The binder covers a largely helical surface of the Skp family chaperone for outer membrane proteins from Negativicoccus succinicivorans, where methionines, leucines and tyrosines lie among glutamines and charged residues.

Target sequence: MFKTSMMTAVLAAGTVLSACAAGTGVLNVDMALQASPKYQPMVQQMQKVEQQYAPQLKAMEADLNQMKTQQEQQQAMQGKYKALIQSYMQDREKATAALQKDLNKATQEVLRDQKLDIILAQPVQIAAKAKDEKVVDVTPEVAAKLKK

Starting minibinder, 70 residues: QEFSLKTLARMMELSKDNEELKEFFARRFLEQYAKERGAEERSLFFFFMSRREVFELAARFIERFEEEEQ

Structure prediction before any mutation:
């Protein structure tokens, strides 16, 4: 009896796995975002938020540094400074919300267009990869989609 | 004037039971860490990271910072 079918299935499965192995995208987020016409207005709004909160955050830092116990520091952060920290983080998030939405959309479209399994959005050192693994820099494609 | 990296790492640890506070100090740590290494433009990059990614990256950089202090 011949067992050719099992050996053939293994080779075909190996070939299919290699053919189905999509690449990994890598994205320089800072460079891609700069292509958007929304980038400079966002930078300006972020600077305004930092200037608005700087005196209060600096006063908070000084107060926290003068406290004698970790319990006092925790109580202050969760008590009298909670609203300040929440307001600051919300204003920062609001300032970036539109561009965050655009980036997510552009990244998902590139993932589909390039038939990638994953896009890594920060510097990643790749020490080793599978022989047929493909690494694609998708920064230009994401930047093109952010350029409206 | 600014919180030191040592102070920011401590504030992050003190906030471990409040994810919003922990996130605040973790992002401040990353921004200051990048600034001290001449990479200020990367501060906006940290804001586009998820909370989980921020926690993981800050923990790694705190470990590296503490090794450098020895």
């Amino acid at each position: 009896m011949f067992k050719t079918s099992m050996m053939t299935a293994v080779l075909a499965a190996g070939t299919v796995l290699s053919a189905c192995a999509a690449g990994t995208g890598v994205l320089n987020v800072d460079m891609a975002l700069q292509a958007s016409p929304k980038y400079q207005p966002m930078v300006q709004q972020m600077q305004k938020v930092e200037q608005q909160y700087a005196p209060q955050l600096k006063a908070m830092e000084a107060d926290l540094n003068q406290m004698k116990t970790q319990q006092e520091q925790q109580q202050a952060m969760q008590g009298k400074y909670k609203a300040l920290i929440q307001s600051y983080m919300q204003d920062r998030e609001k300032a970036t919300a539109a561009l965050q939405k655009d980036l997510n959309k552009a990244t998902q479209e590139v993932l589909r267009d390039q038939k990638l399994d994953i896009i890594l959005a920060q510097p990643v050192q790749i020490a080793a990869k599978a022989k047929d693994e493909k690494v694609v820099d998708v920064t230009p494609e994401v930047a093109a989609k952010l350029k409206k | 004037q600014e919180f030191s990296l040592k102070t920011l790492a401590r504030m992050m640890e003190l906030s471990k039971d409040n994810e919003e506070l922990k996130e605040f100090f973790a992002r401040r740590f990353l921004e200051q860490y990048a600034k001290e290494r001449g990479a200020e433009e990367r501060s906006l990059f940290f804001f586009f990271m998820s909370r989980r990614e921020v926690f993981e990256l800050a923990a790694r950089f705190i470990e590296r910072f503490e090794e450098e202090e020895q």

All structures and binding outcomes here are computed, and none comes from an experiment. Each round makes substitutions in the running best and is compared with it.

Round 1 introduces L21F, which ranks better than the start and becomes the running best. In binder helix 2, leucine meets target M77, Q78 and I85, whereas phenylalanine gives up M77 and adds K82, Q86 and M89. The pose shifts, and binder T7 gains a hydrogen bond to target E61. A longer nonpolar side chain may suit this site, although the gain could also come from the new pose.

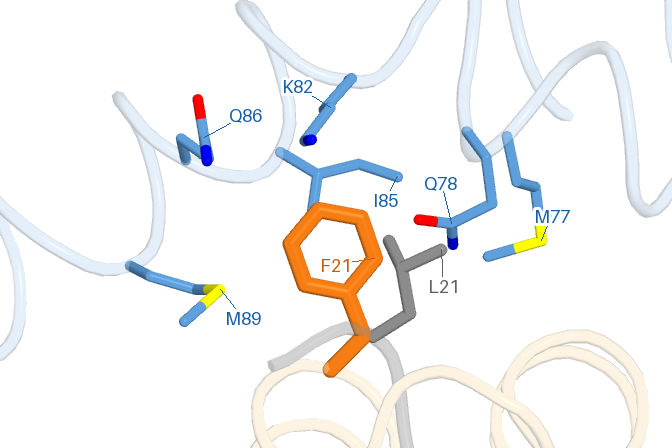
L21F, with the old side chain gray, the new one orange, and target M77, Q78, K82, I85, Q86 and M89 blue. Each close-up shows one of several predicted models, with close polar atoms joined by dashes; the text follows the consensus of the predictions, so the two can differ.

In round 2, L14F gives a large predicted loss. The helix 1 leucine sits against target Q70, Q73, Q74 and M77. Phenylalanine loses M77, and the binder moves, breaking the bond from its T7 to target E61. The ring is probably too bulky for this site.

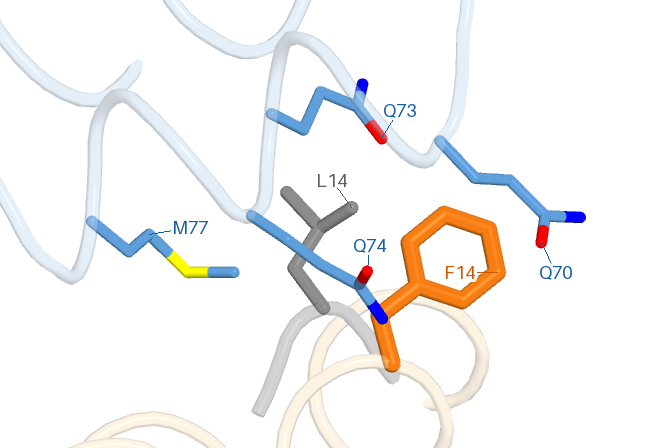
L14F beside target Q70, Q73, Q74 and M77.

F24V+F25T, in round 3, ranks far worse. In helix 2, binder F24 lies against target Y88, M89 and R92, and binder F25 against target M77 and I85. The variant cannot be placed reliably, so its contacts are unknown. Lost hydrophobic bulk is a likely cause, but neither substitution is isolated.

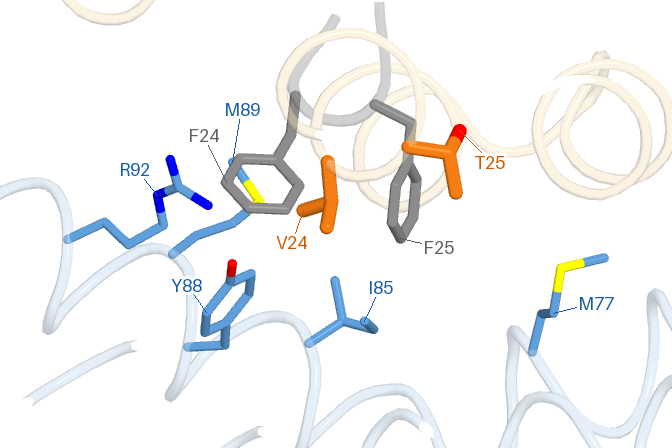
F24V+F25T with target M77, I85, Y88, M89 and R92.

Round 4 combines R10T+F45L, and the predicted loss is large. Threonine in helix 1 loses the arginine's hydrogen bond to target Q73. In helix 3, leucine keeps target Q122 and trades A121 for V29, D30 and P123. The pose shifts as well, parting binder F3 and T7 from target L57 and E61, and either substitution could be responsible.

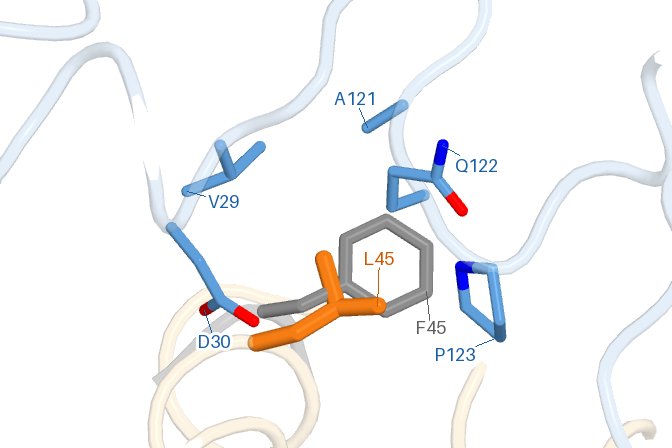
F45L among target V29, D30, A121, Q122 and P123.

With L44V+F45T in round 5, the ranking is essentially unchanged. Valine keeps target L33 but loses M42 and a backbone hydrogen bond to D30. Threonine leaves target A121 and Q122 and hydrogen-bonds to D30, which may offset the reduced packing of helix 3.

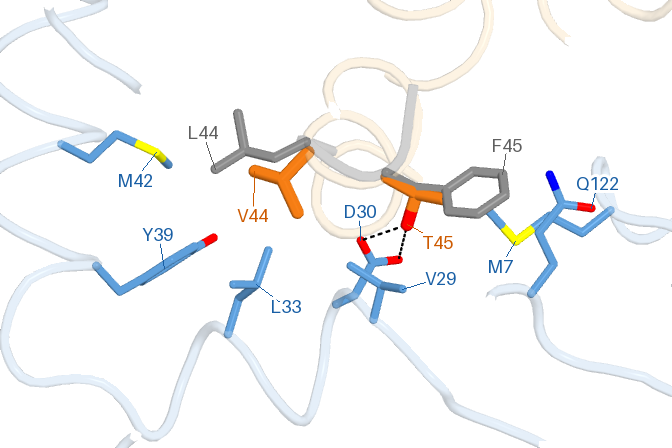
L44V+F45T near target V29, D30, L33, Y39, M42 and Q122.

Round 6, R42Q+F48N, also ranks about level. Binder position 42 only grazes the target before and after. Binder F48 contacts target V29, Q100 and L103, while asparagine merely brushes N104. The contacts do not explain why removing this helix 3 ring costs so little.

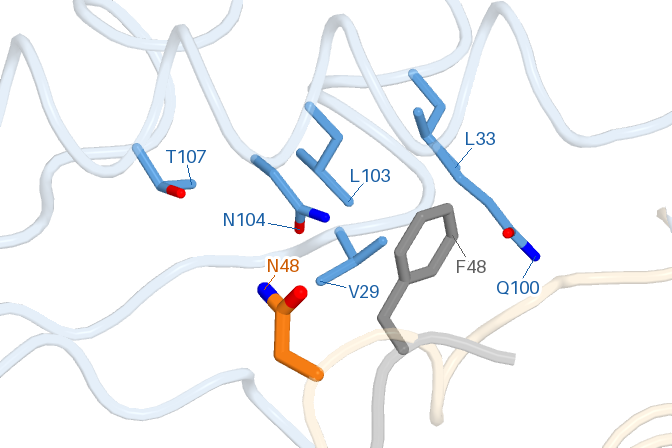
F48N with target V29, L33, Q100, L103 and N104.

In round 7, F45Y brings no clear change. Tyrosine exchanges target A121 for V29, D30 and P123 and adds a hydrogen bond to Q122. Such a bond may do little more than replace one made to water.

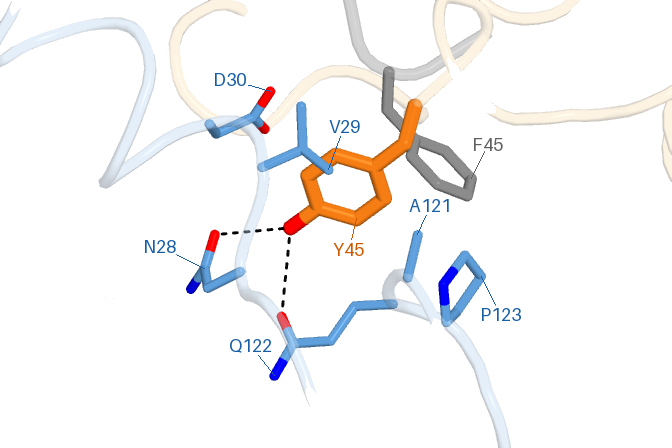
F45Y beside target V29, D30, A121, Q122 and P123.

R10K+R28F ranks worse in round 8. Lysine preserves the hydrogen bond to target Q73. In helix 2, phenylalanine rests on target Y88 and R92 and removes a positive charge close to R92, but forfeits the arginine's salt bridge to E50 and hydrogen bond to Y88. These polar losses are a plausible cause, though the substitutions are not tested apart.

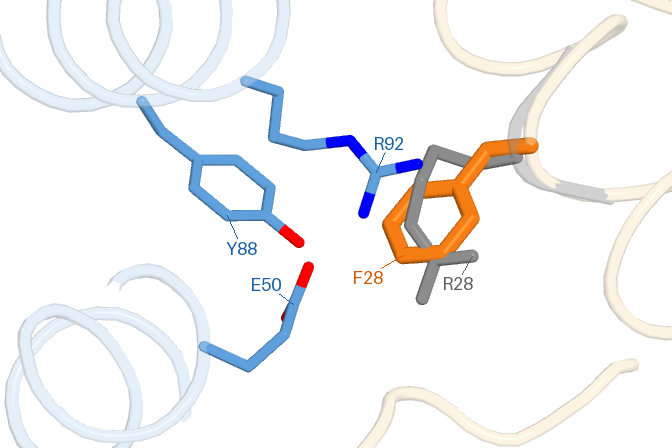
R28F with target E50, Y88 and R92.

Round 9 makes F3E, with a large predicted loss. Phenylalanine in the binder's N-terminal loop lies against target L57 and E61, whereas glutamate finds no lasting contact and the pose shifts. A carboxylate is probably a poor partner for the leucine and may be repelled by E61.

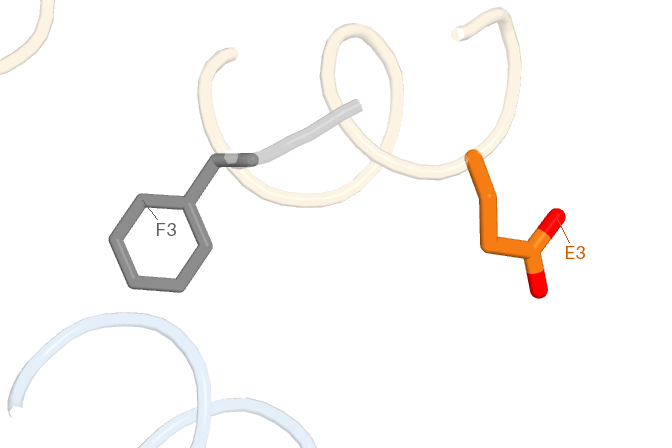
F3E, with the old binder overlaid on the new pose and no target residue near enough to draw.

In round 10, E2I+M49Y yields a predicted gain and is carried forward with L21F as the running best. Neither original loop residue holds a steady contact. Isoleucine now lies against target E50, A54, L57 and K58, with a backbone hydrogen bond to K58, and tyrosine hydrogen-bonds to target D30 and Q122. Binder L44 also gains target V43 and M46. Both loops appear to extend the interface, one mainly by packing and one by polar bonds, but their shares cannot be separated.

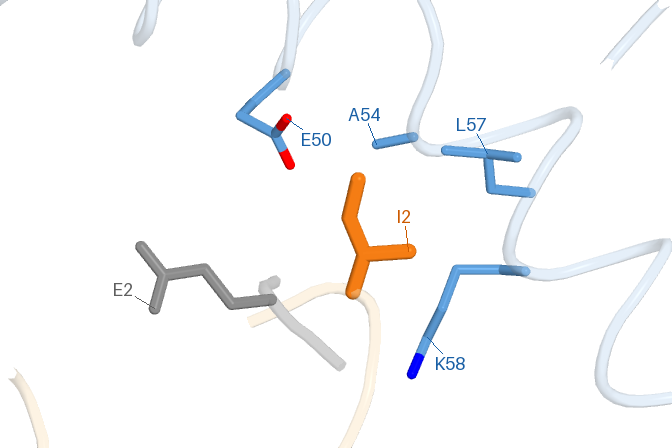
E2I against target E50, A54, L57 and K58.

E13L, in round 11, ranks about the same as the new running best. Both glutamate and leucine only skim target Q70 and Q74, so this helix 1 position seems too peripheral for extra hydrophobicity to count.

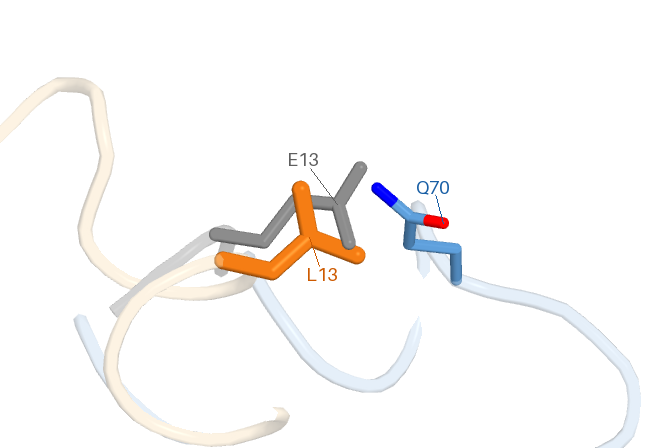
E13L near target Q70.

Round 12 tries L44Y, and the ranking holds steady. Tyrosine meets the same target M42, V43 and M46 as leucine, suggesting that this nonpolar patch accepts a ring without rewarding it.

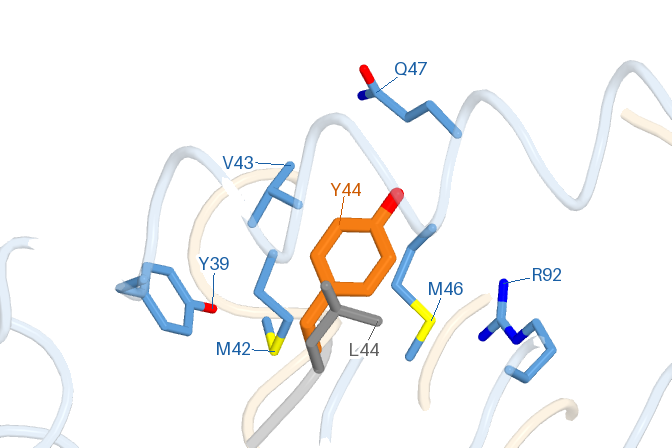
L44Y with target Y39, M42, V43 and M46.

In round 13, F45L alone is neutral in the predictions. Binder F45 by now contacts target D30, L33, Q34 and Y39, and leucine retains all but Q34. This tolerance points toward R10T as the cause in round 4, although the background and contacts have since changed.

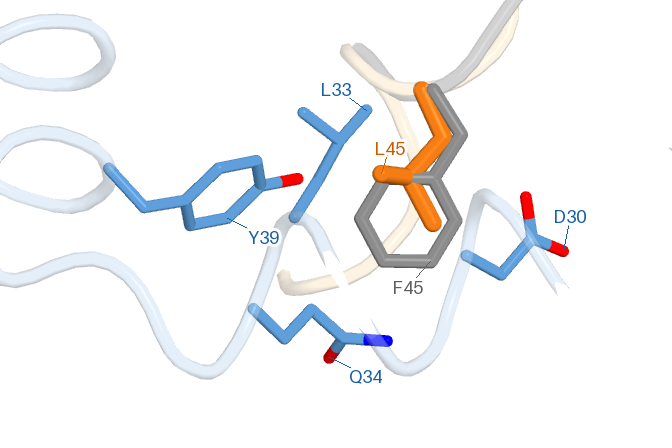
F45L beside target D30, L33, Q34 and Y39.

E41K+E53A makes little difference in round 14. Binder position 41, in helix 3, bonds to target Y39 through its backbone, which likely explains why the bond survives charge reversal. Alanine in helix 4 gives up target Q122 and scarcely reaches P123.

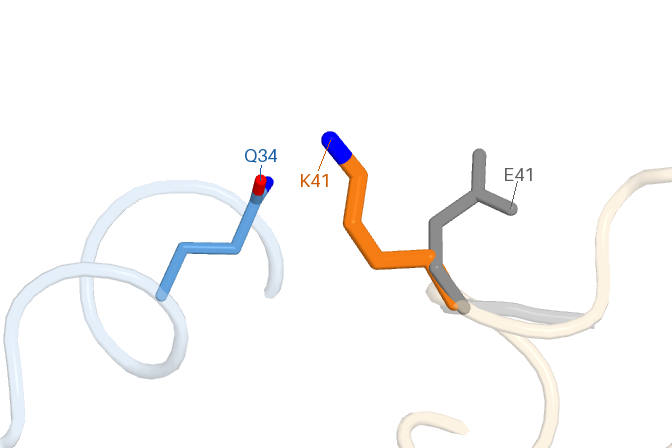
E41K near target Q34.

Round 15 introduces L14N, a predicted loss. Of the leucine's target partners, Q70, Q73, Q74 and M77, asparagine keeps only Q70. The pose shifts, drawing binder I2 away from target E50, A54 and L57. Together with L14F, this suggests that the site needs both the size and the nonpolar character of leucine.

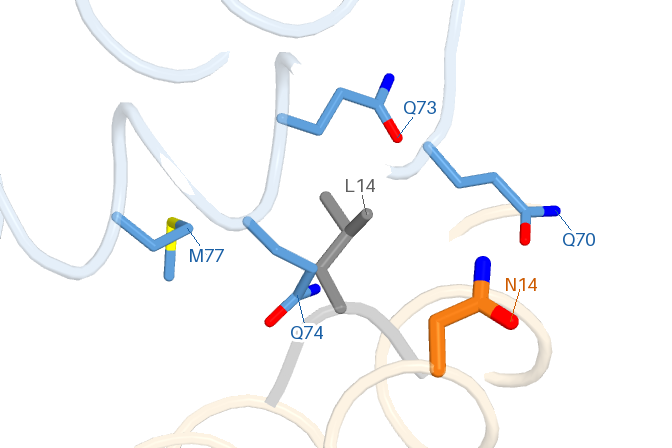
L14N with target Q70, Q73, Q74 and M77.

In round 16, F21M ranks on a par with the running best, which keeps its phenylalanine. Methionine holds target Q78 and I85 but not K82, Q86 or M89, while binder M11 gains target M60. The ring's wider contacts thus seem dispensable, and side-chain reach may matter more than aromaticity.

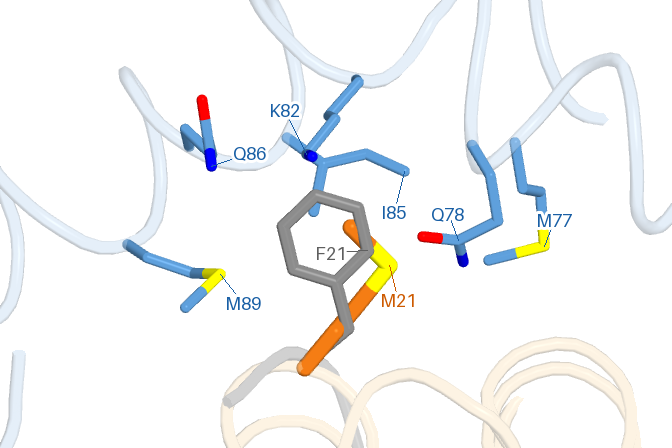
F21M among target Q78, K82, I85, Q86 and M89.

F3L+E13N, in round 17, produces neither a predicted gain nor a loss. Leucine keeps the ring's contacts with target L57, M60 and E61, and asparagine loses only glancing ones with target Q70 and Q74. Set against F3E, this implies that binder position 3 needs a hydrophobic side chain but not necessarily a ring.

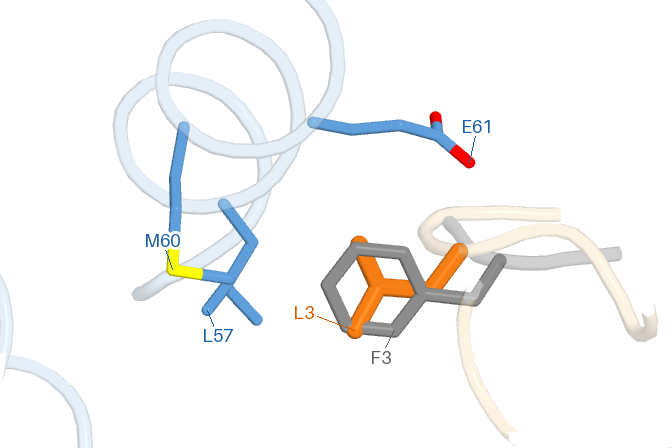
F3L against target L57, M60 and E61.

Round 18 pairs R10E+R42K, which ranks worse. Glutamate loses a faint contact with target Q73, and lysine fails to keep the salt bridge that binder R42 now forms with target D30. The pose shifts, moving binder I2 from target E50, A54 and L57 to E61 and A62. The lost bridge may matter, but every variant altering binder R10 also ranks worse, always alongside another substitution.

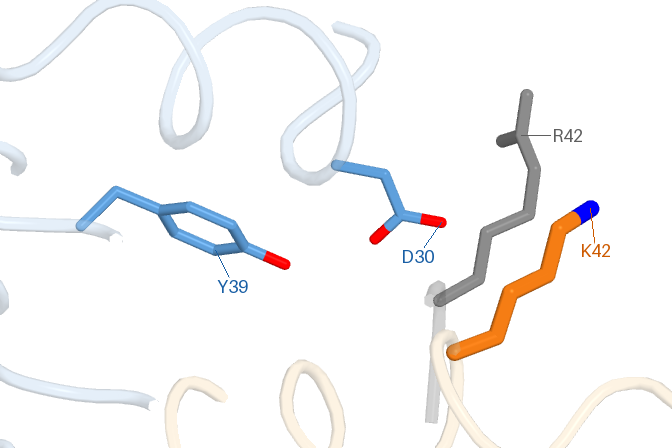
R42K with target D30 and Y39.

The best design overall is that of round 10, E2I+L21F+M49Y. It ranks far better than the start, and its interface is predicted with confidence.

Final sequence: QIFSLKTLARMMELSKDNEEFKEFFARRFLEQYAKERGAEERSLFFFFYSRREVFELAARFIERFEEEEQ

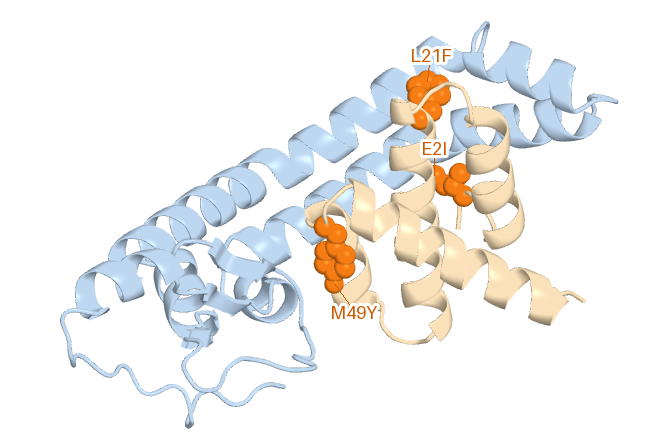
The final complex, with the target pale blue, the binder pale orange, and the side chains changed by E2I+L21F+M49Y as orange spheres.

The predictions favor a binder that lays nonpolar side chains along the target's helical surface from L57 to M89. On the binder, that means phenylalanine or leucine at position 3, leucine at 14, phenylalanine or methionine at 21, and the aromatic pair at 24 and 25. Isoleucine at 2 and tyrosine at 49 are favored together, extending the interface to target A54 and K58 and to D30 and Q122. Binder R28 and R42, which pair with target E50 and D30, appear worth keeping along with binder R10, although that evidence comes only from combined substitutions. Binder positions 13, 41, 44, 45, 48 and 53 can change without a clear effect. The predictions disfavor a negative charge at position 3, a bulky ring or a small polar side chain at 14, and shrinking 24 and 25 together.